Engineer: The target is the major tail shaft protein from Lactobacillales. Where does our minibinder sit on it?

Target sequence: MARKKNALRQHFVADFDSTKPDTKPIEGAYKKFGRYVTSIEDDGDVQTEDYSDYDGDGSISTDVTGVTEKWNFSGYWDPDQEAQQLVKSKKRAKGDDRKVWHKVIETDGTTIEGVGTLSEKIVAGSGEASDYEEFSCAITFDTTPSVTDPVVEG

Starting binder: SLKAMVREAKRQVKRVQAQLKAAAKAGLQGSEAWEALLDELEDAKIEHVRLRLMLKAQQAAENGGNN

Backbone model:
């Protein structure tokens, strides 16, 4: 099998410390989603709001109120994967306890990093009648993540 | 063509994903056969990315050379 340095987009999570909301995790705190997470898909969206103009003819105005950056993770539960264990630990969490740092490294080395929320139902080793153990979660960036281009070193 | 190779590489990723799901439903999650399918999936994804990068490079070269 050929050497696989940065051949695929990589996703990492680290725990969020609400007492230090602006402090990036140290590199060793990030846990990588491994190969048991077999599908990771960008599911970002454009949010709008409608409102009536009280001074107008009652027509509806639409305004873009946000652009979400969201990633969906699905695959199979692996209890030995630290990233999956971190996500599982948040299954019943609310508020700031649902937050994680999310780091994405693109195949060209571009790094995207920010605080996100585990914004949907977490499936982590559920004992479903389906005869297999699933893993799934979604992470929505709370604000626009930082983007760092790769540095070419000669 | 590179475009056709990219489409086929993506289809191969999908086929292996379906094989993994079928194996999981058959109770093979965690088995040696299951782990081999995960290896195949990783290799298929890497090949898909490799071909996409080659296509991008080909298209850049074609756009830079006219007139």
């Amino acid at each position: 099998m050929a050497r696989k340095k940065n051949a695929l987009r990589q996703h990492f999570v680290a725990d969020f410390d609400s007492t230090k909301p602006d402090t990036k995790p140290i590199e060793g705190a990030y846990k990588k989603f491994g190969r048991y997470v077999t599908s990771i898909e960008d599911d970002g969206d454009v949010q709008t709001e409608d409102y009536s103009d009280y001074d107008g003819d009652g027509s509806i105005s639409t305004d873009v109120t946000g652009v979400t950056e969201k990633w969906n993770f699905s695959g199979y539960w692996d209890p030995d994967q630290e990233a999956q264990q971190l996500v599982k630990s948040k299954k019943r969490a609310k508020g700031d306890d649902r937050k994680v740092w999310h780091k994405v490294i693109e195949t060209d080395g571009t790094t995207i990093e920010g605080v996100g929320t585990l914004s949907e139902k977490i499936v982590a080793g559920s004992g479903e009648a389906s005869d297999y153990e699933e893993f799934s979660c979604a992470i929505t960036f709370d604000t626009t993540p930082s983007v760092t281009d790769p540095v070419v070193e000669g | 063509s590179l475009k056709a190779m990219v489409r086929e590489a993506k289809r191969q990723v999908k086929r292996v994903q379906a094989q993994l799901k079928a194996a999981a439903k058959a109770g093979l999650q965690g088995s040696e056969a299951w782990e081999a399918l995960l290896d195949e999936l990783e290799d298929a994804k890497i090949e898909h990315v490799r071909l996409r990068l080659m296509l991008k490079a080909q298209q850049a070269a074609e756009n830079g050379g006219n007139n």

Analyst: Two binder helices and their connecting loop cover a site made mostly of target loops, including L8, R35, Y36 and Y76, plus T38 on a strand. All structures and binding changes here are computed, not measured.

Engineer: What is the expected effect of A24→R with E42→M? Binder A24, in helix 1, rests against target Y76 and Y132, while E42, in helix 2, grazes target L8 and R35.

Analyst: They are expected to diminish binding greatly, so we keep the starting design. No reliable complex emerges. Arginine may crowd the tyrosines, but the two swaps cannot be judged separately.

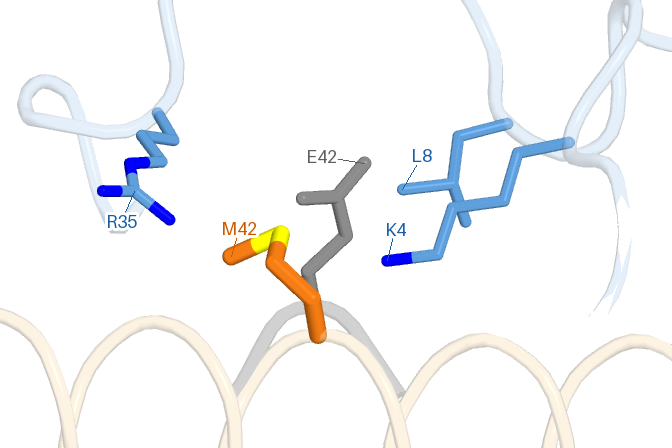
E42→M overlaid on the earlier pose near target K4, L8 and R35, with the old side chain gray, the new one orange and target residues blue. Here and below, any dashes link polar atoms that lie close in one sampled model; the text follows the consensus of the predictions, so the two can differ.

Engineer: Suppose W34→F were present in helix 2, where the tryptophan leans on target Y76. Would the binder be poorer?

Analyst: No, it is predicted to be better, and this becomes the best design so far. Phenylalanine meets both target Y36 and Y76, so the smaller ring probably fits the pair more closely.

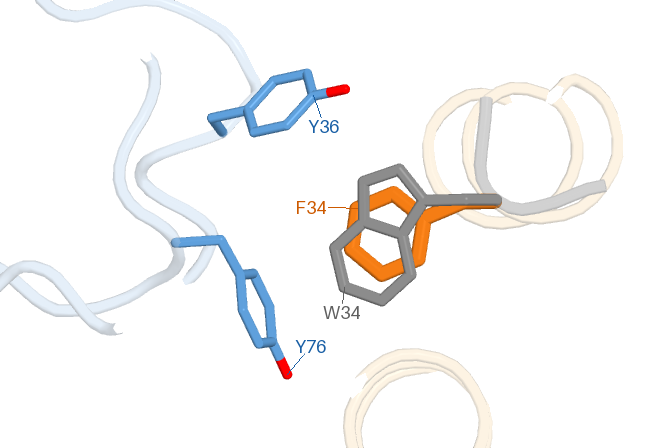
W34→F beside target Y36 and Y76.

Engineer: What consequence do Q29→K, E35→G and L38→Q have? Binder loop residue Q29 touches target Y76 and hydrogen-bonds to the backbone of W77 and E133. Binder E35 forms a salt bridge with target R35 and a hydrogen bond with Y36, and binder L38 lies against both.

Analyst: Predicted binding becomes much weaker, and the swaps are dropped. The binder has no dependable placement, perhaps because it gives up both a charge pair and nonpolar packing.

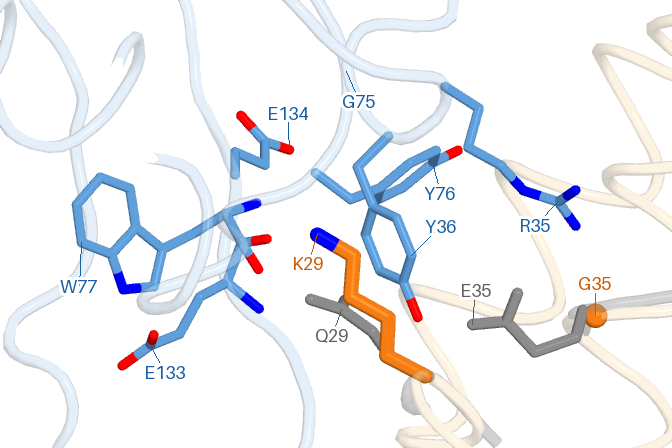
Q29→K and E35→G on the earlier pose, near target R35, Y36, Y76 and E133.

Engineer: Is Q17→V with I46→Y worth it? Binder Q17, in helix 1, hydrogen-bonds to the target's T38 backbone, and I46, in helix 2, contacts target A7 and L8.

Analyst: Probably not; binding is predicted to fall sharply, with no trustworthy structure. Valine's side chain cannot make that hydrogen bond, which is one possible cause.

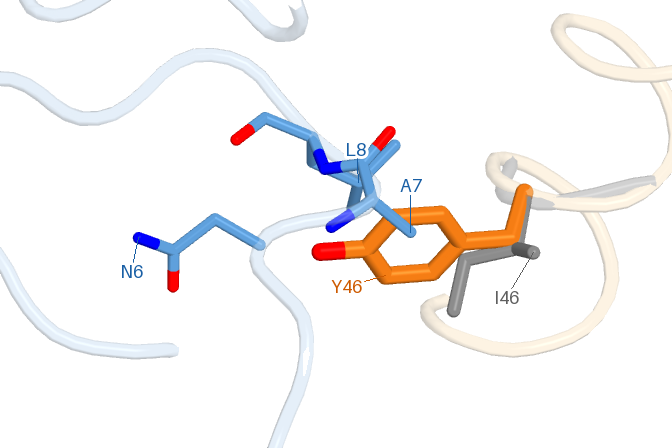
I46→Y on the earlier pose, beside target N6, A7 and L8.

Engineer: What should I expect from Q29→E and E42→Q? Binder Q29 has those backbone bonds, while E42 only brushes target L8.

Analyst: Diminished binding is expected, so neither stays. Binder Q42 still brushes L8. E29 keeps touching target Y76 but loses the backbone bonds and brings a negative charge near target E133, which likely repels it.

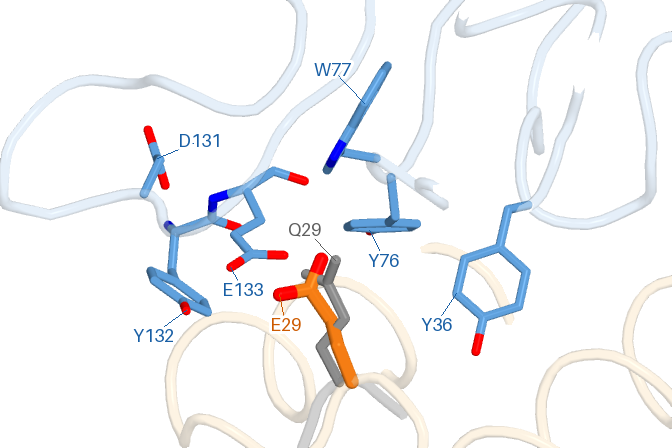
Q29→E among target Y76, W77 and E133.

Engineer: Would K14→L, A24→E and K25→Q in helix 1 make a poorer binder? K14 skims target E41, A24 meets target Y76 and Y132, and K25 also meets Y132.

Analyst: Yes, a far poorer one in the prediction, with no clear bound arrangement. Glutamate may be too large or polar for alanine's place, though the other swaps could contribute.

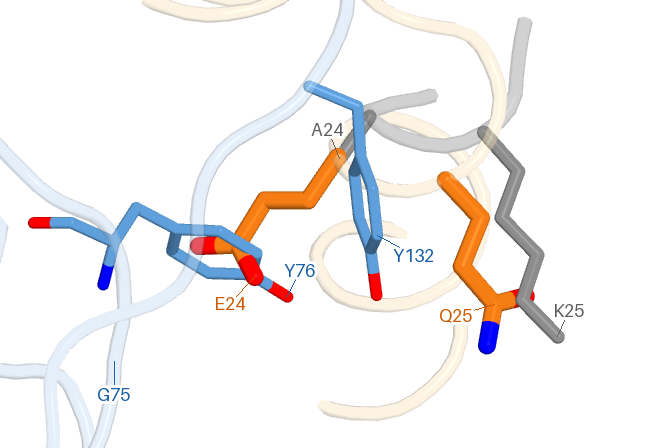
A24→E and K25→Q on the earlier pose, near target G75, Y76 and Y132.

Engineer: What follows from A24→V, F34→M and I46→L? Binder A24 and F34 sit against the target tyrosines, and I46 against target A7 and L8.

Analyst: Modelled binding becomes much weaker, and the placement is uncertain. All three stay nonpolar, which suggests that shape matters, but no single swap can be blamed.

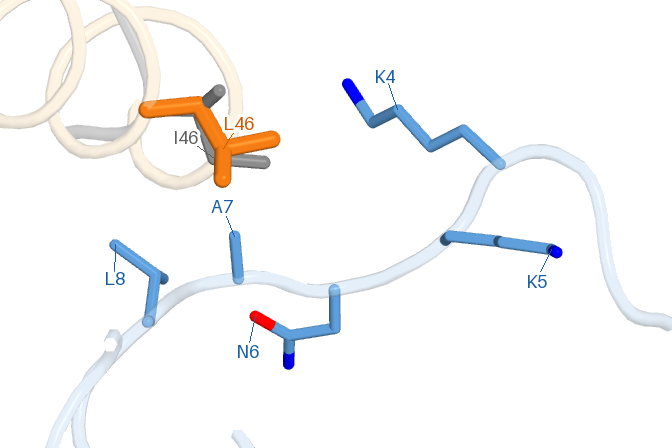
I46→L near target N6, A7 and L8.

Engineer: Are K21→R, A24→M and E42→Y worthwhile? Binder K21 hydrogen-bonds through its backbone to target Y76, which A24 also touches, and E42 lightly contacts target L8.

Analyst: Probably not; a steep fall is predicted, with no credible complex. Every design enlarging A24 has fared badly, hinting at limited room, although each carried other swaps.

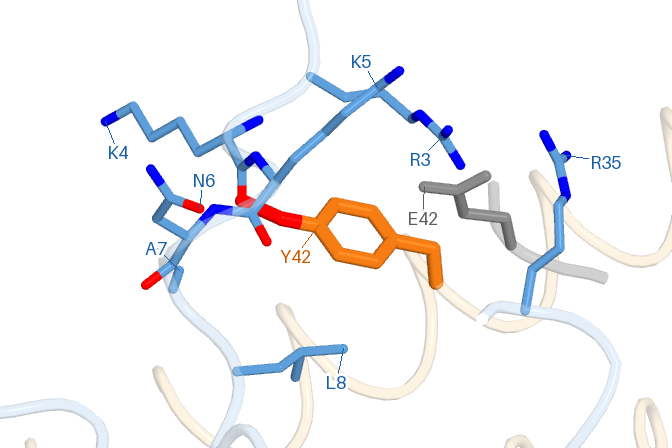
E42→Y near target N6, L8 and R35.

Engineer: What is the expected effect of K21→I, E35→D and V49→L? Binder K21 bonds to target Y76, E35 holds target R35 and Y36, and V49, in helix 2, just reaches target A7 and L8.

Analyst: Greatly diminished binding is expected, so the best design so far still carries only W34→F. The contacts are unresolved, but aspartate may be too short to reproduce glutamate's bonds despite sharing its charge.

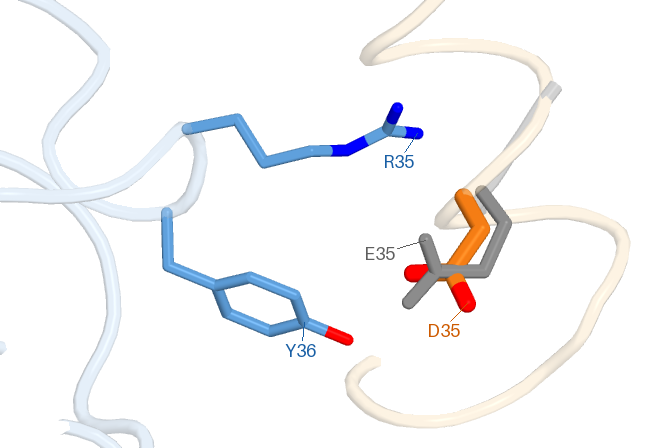
E35→D on the earlier pose, beside target R35 and Y36.

Engineer: Suppose R11→E, I46→Y and V49→L were present. Binder R11, in helix 1, has no lasting target contact, while I46 touches target A7 and L8 and V49 grazes them. A poorer binder?

Analyst: No, a better one is predicted, and all three carry forward. Binder Y46 rests on target L8, and L49 reaches both L8 and T107. The longer leucine plausibly fills spare space, though its effect is not isolated. Both helix 2 swaps appeared in weaker designs, where their companions may have been the problem.

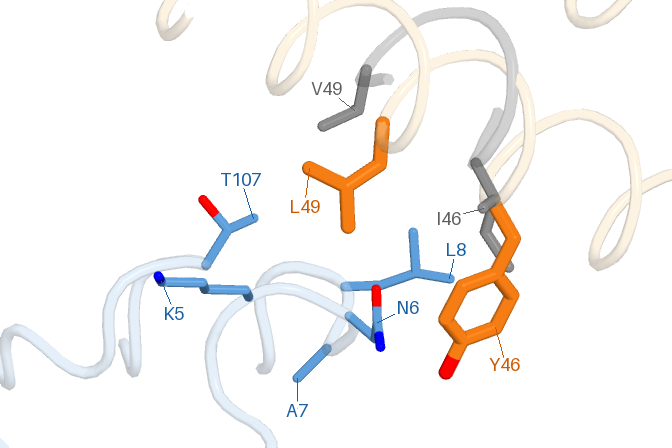
I46→Y and V49→L near target A7, L8 and T107.

Engineer: What do Q17→Y and E35→Y do? Binder Q17 bonds to the target's T38 backbone, and E35 to target R35 and Y36.

Analyst: Computed binding becomes much weaker than for the best design so far, and no convincing complex forms. Bulky rings probably cannot preserve those polar links, and tyrosine lacks the charge for a salt bridge.

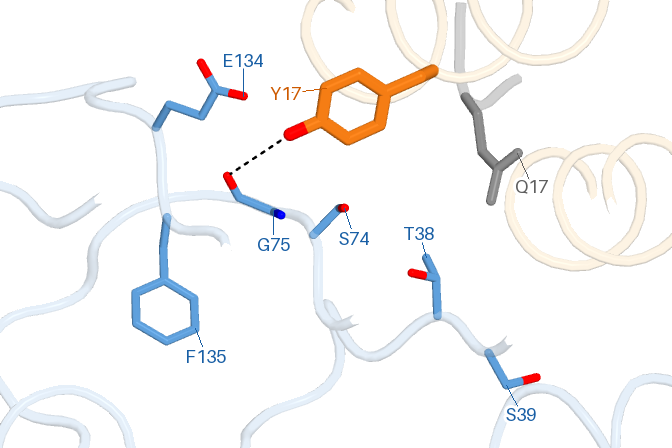
Q17→Y near target T38, S39 and G75.

Engineer: I'm thinking about L38→N and L53→V in helix 2. L38 lies against target R35 and Y36, while L53 has no consistent partner. Worth it?

Analyst: Probably not; binding is predicted to drop heavily, leaving the contacts unclear. Short, polar asparagine would likely cover that patch less well than leucine.

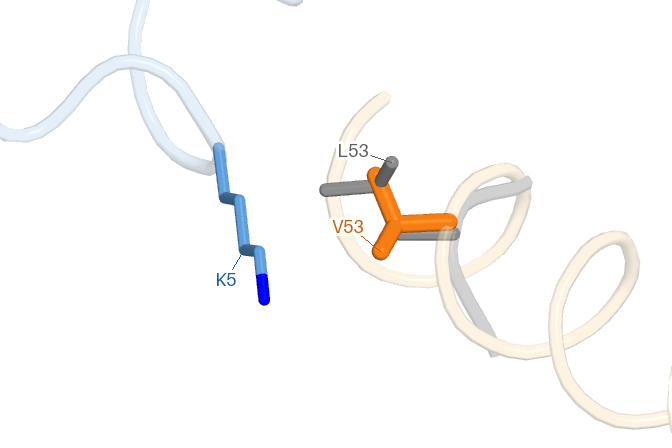
L53→V on the earlier pose, near target K5.

Engineer: What should L49→R alone do? That binder leucine sits against target L8 and T107.

Analyst: It is expected to diminish binding severely, so leucine stays. There is no reliable structure, but a long, charged side chain seems ill suited to a spot that accepts valine or leucine.

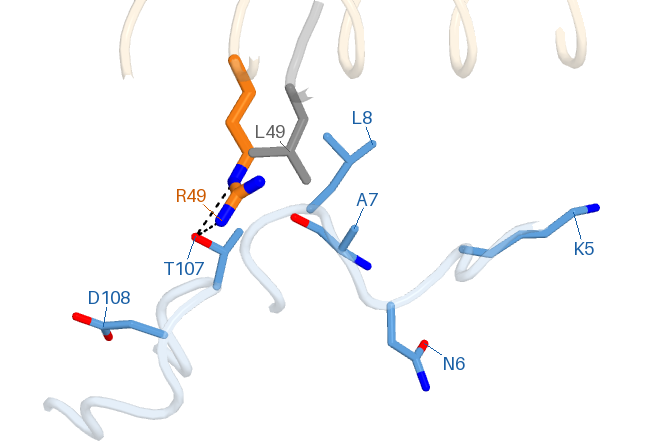
L49→R near target L8, T107 and D108.

Engineer: Would L20→I and Q29→I make the binder poorer? L20, in helix 1, and Q29 both touch target Y76, and Q29 bonds to the target backbone at W77 and E133.

Analyst: No, the prediction improves, making this the best design so far. Both isoleucines contact target Y76, and I29 also lies against E133. Better nonpolar packing may outweigh the lost hydrogen bonds, though either swap could supply the gain.

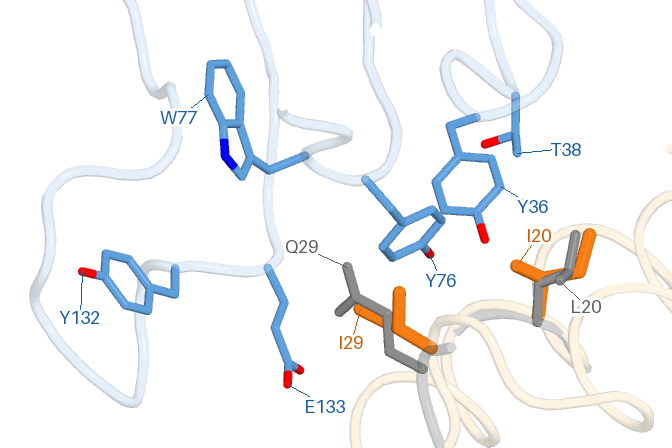
L20→I and Q29→I around target Y76, W77 and E133.

Engineer: What consequence do E35→F and L41→E have? In binder helix 2, E35 bonds to target R35 and Y36, and L41 covers target T38.

Analyst: Predicted binding becomes far weaker, without a settled placement. Phenylalanine cannot form the salt bridge, and glutamate puts charge into a packing contact; either could be responsible.

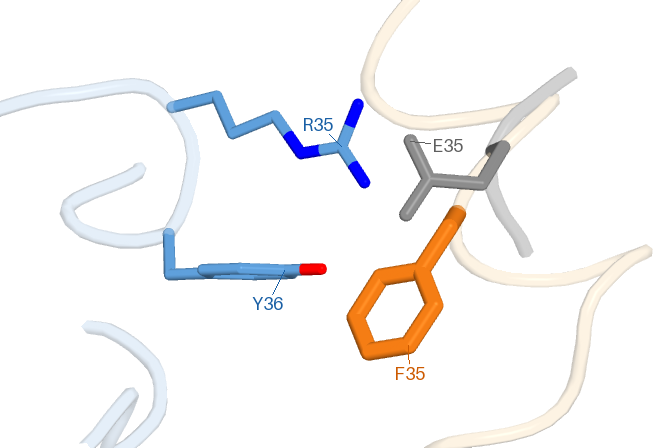
E35→F beside target R35 and Y36.

Engineer: Is I29→Y worth it? That binder loop residue now touches target Y76 and E133.

Analyst: Probably not; binding is predicted to fall, so isoleucine stays. Tyrosine contacts target Y36, Y76, D131 and Y132 and bonds to the W77 backbone, while leaving E133. These broader contacts do not explain the decline.

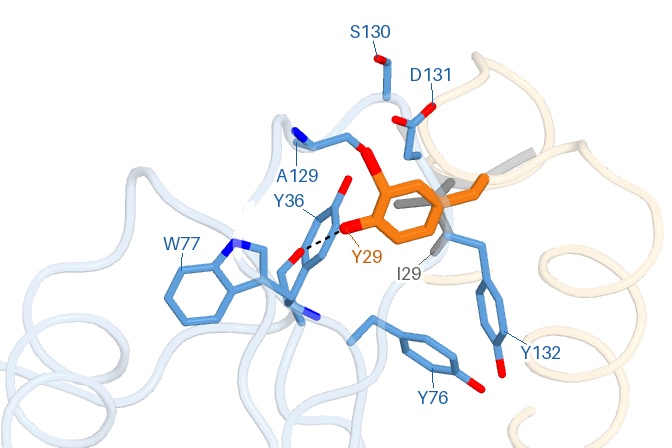
I29→Y among target Y36, Y76, W77, D131 and Y132.

Engineer: What is the expected effect of F34→D, where the binder's ring meets target Y36 and Y76?

Analyst: A large loss of binding is expected, and phenylalanine is retained. No dependable complex appears, probably because a small, charged group cannot replace the ring's packing against the tyrosines.

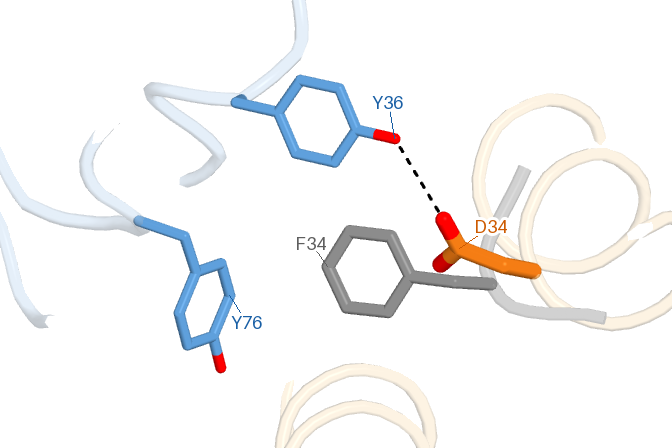
F34→D beside target Y36 and Y76.

Engineer: Which design is best overall?

Analyst: The one carrying R11→E, L20→I, Q29→I, W34→F, I46→Y and V49→L. It is predicted to bind far better than the start, with a confidently modelled interface.

Its sequence: SLKAMVREAKEQVKRVQAQIKAAAKAGLIGSEAFEALLDELEDAKYEHLRLRLMLKAQQAAENGGNN

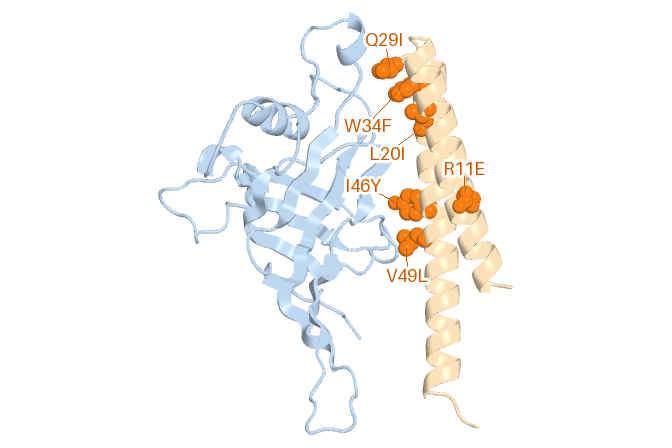
The final complex, with the target pale blue, the binder pale orange and side chains that differ from the start as orange spheres.

Engineer: What does this target want from a binder?

Analyst: The predictions favor well-fitted nonpolar side chains around target Y76: binder I20, a small A24, I29, and F34, which also meets target Y36. Target R35 pairs with the binder's acidic E35, D39 and E42, with L38 packed alongside. Binder Q17 and K45 hydrogen-bond to the target's T38 backbone, while L41 covers that residue. Farther along, binder K45 and Y46 rest on target L8, L49 now meets target N6 and T107, and L53 meets N6.

Single swaps argue against aspartate at binder position 34, arginine at 49 and tyrosine at 29. Less directly, the predictions for combined swaps favor keeping binder Q17, E35, L38 and L41, leaving position 24 small, and avoiding charge at 29.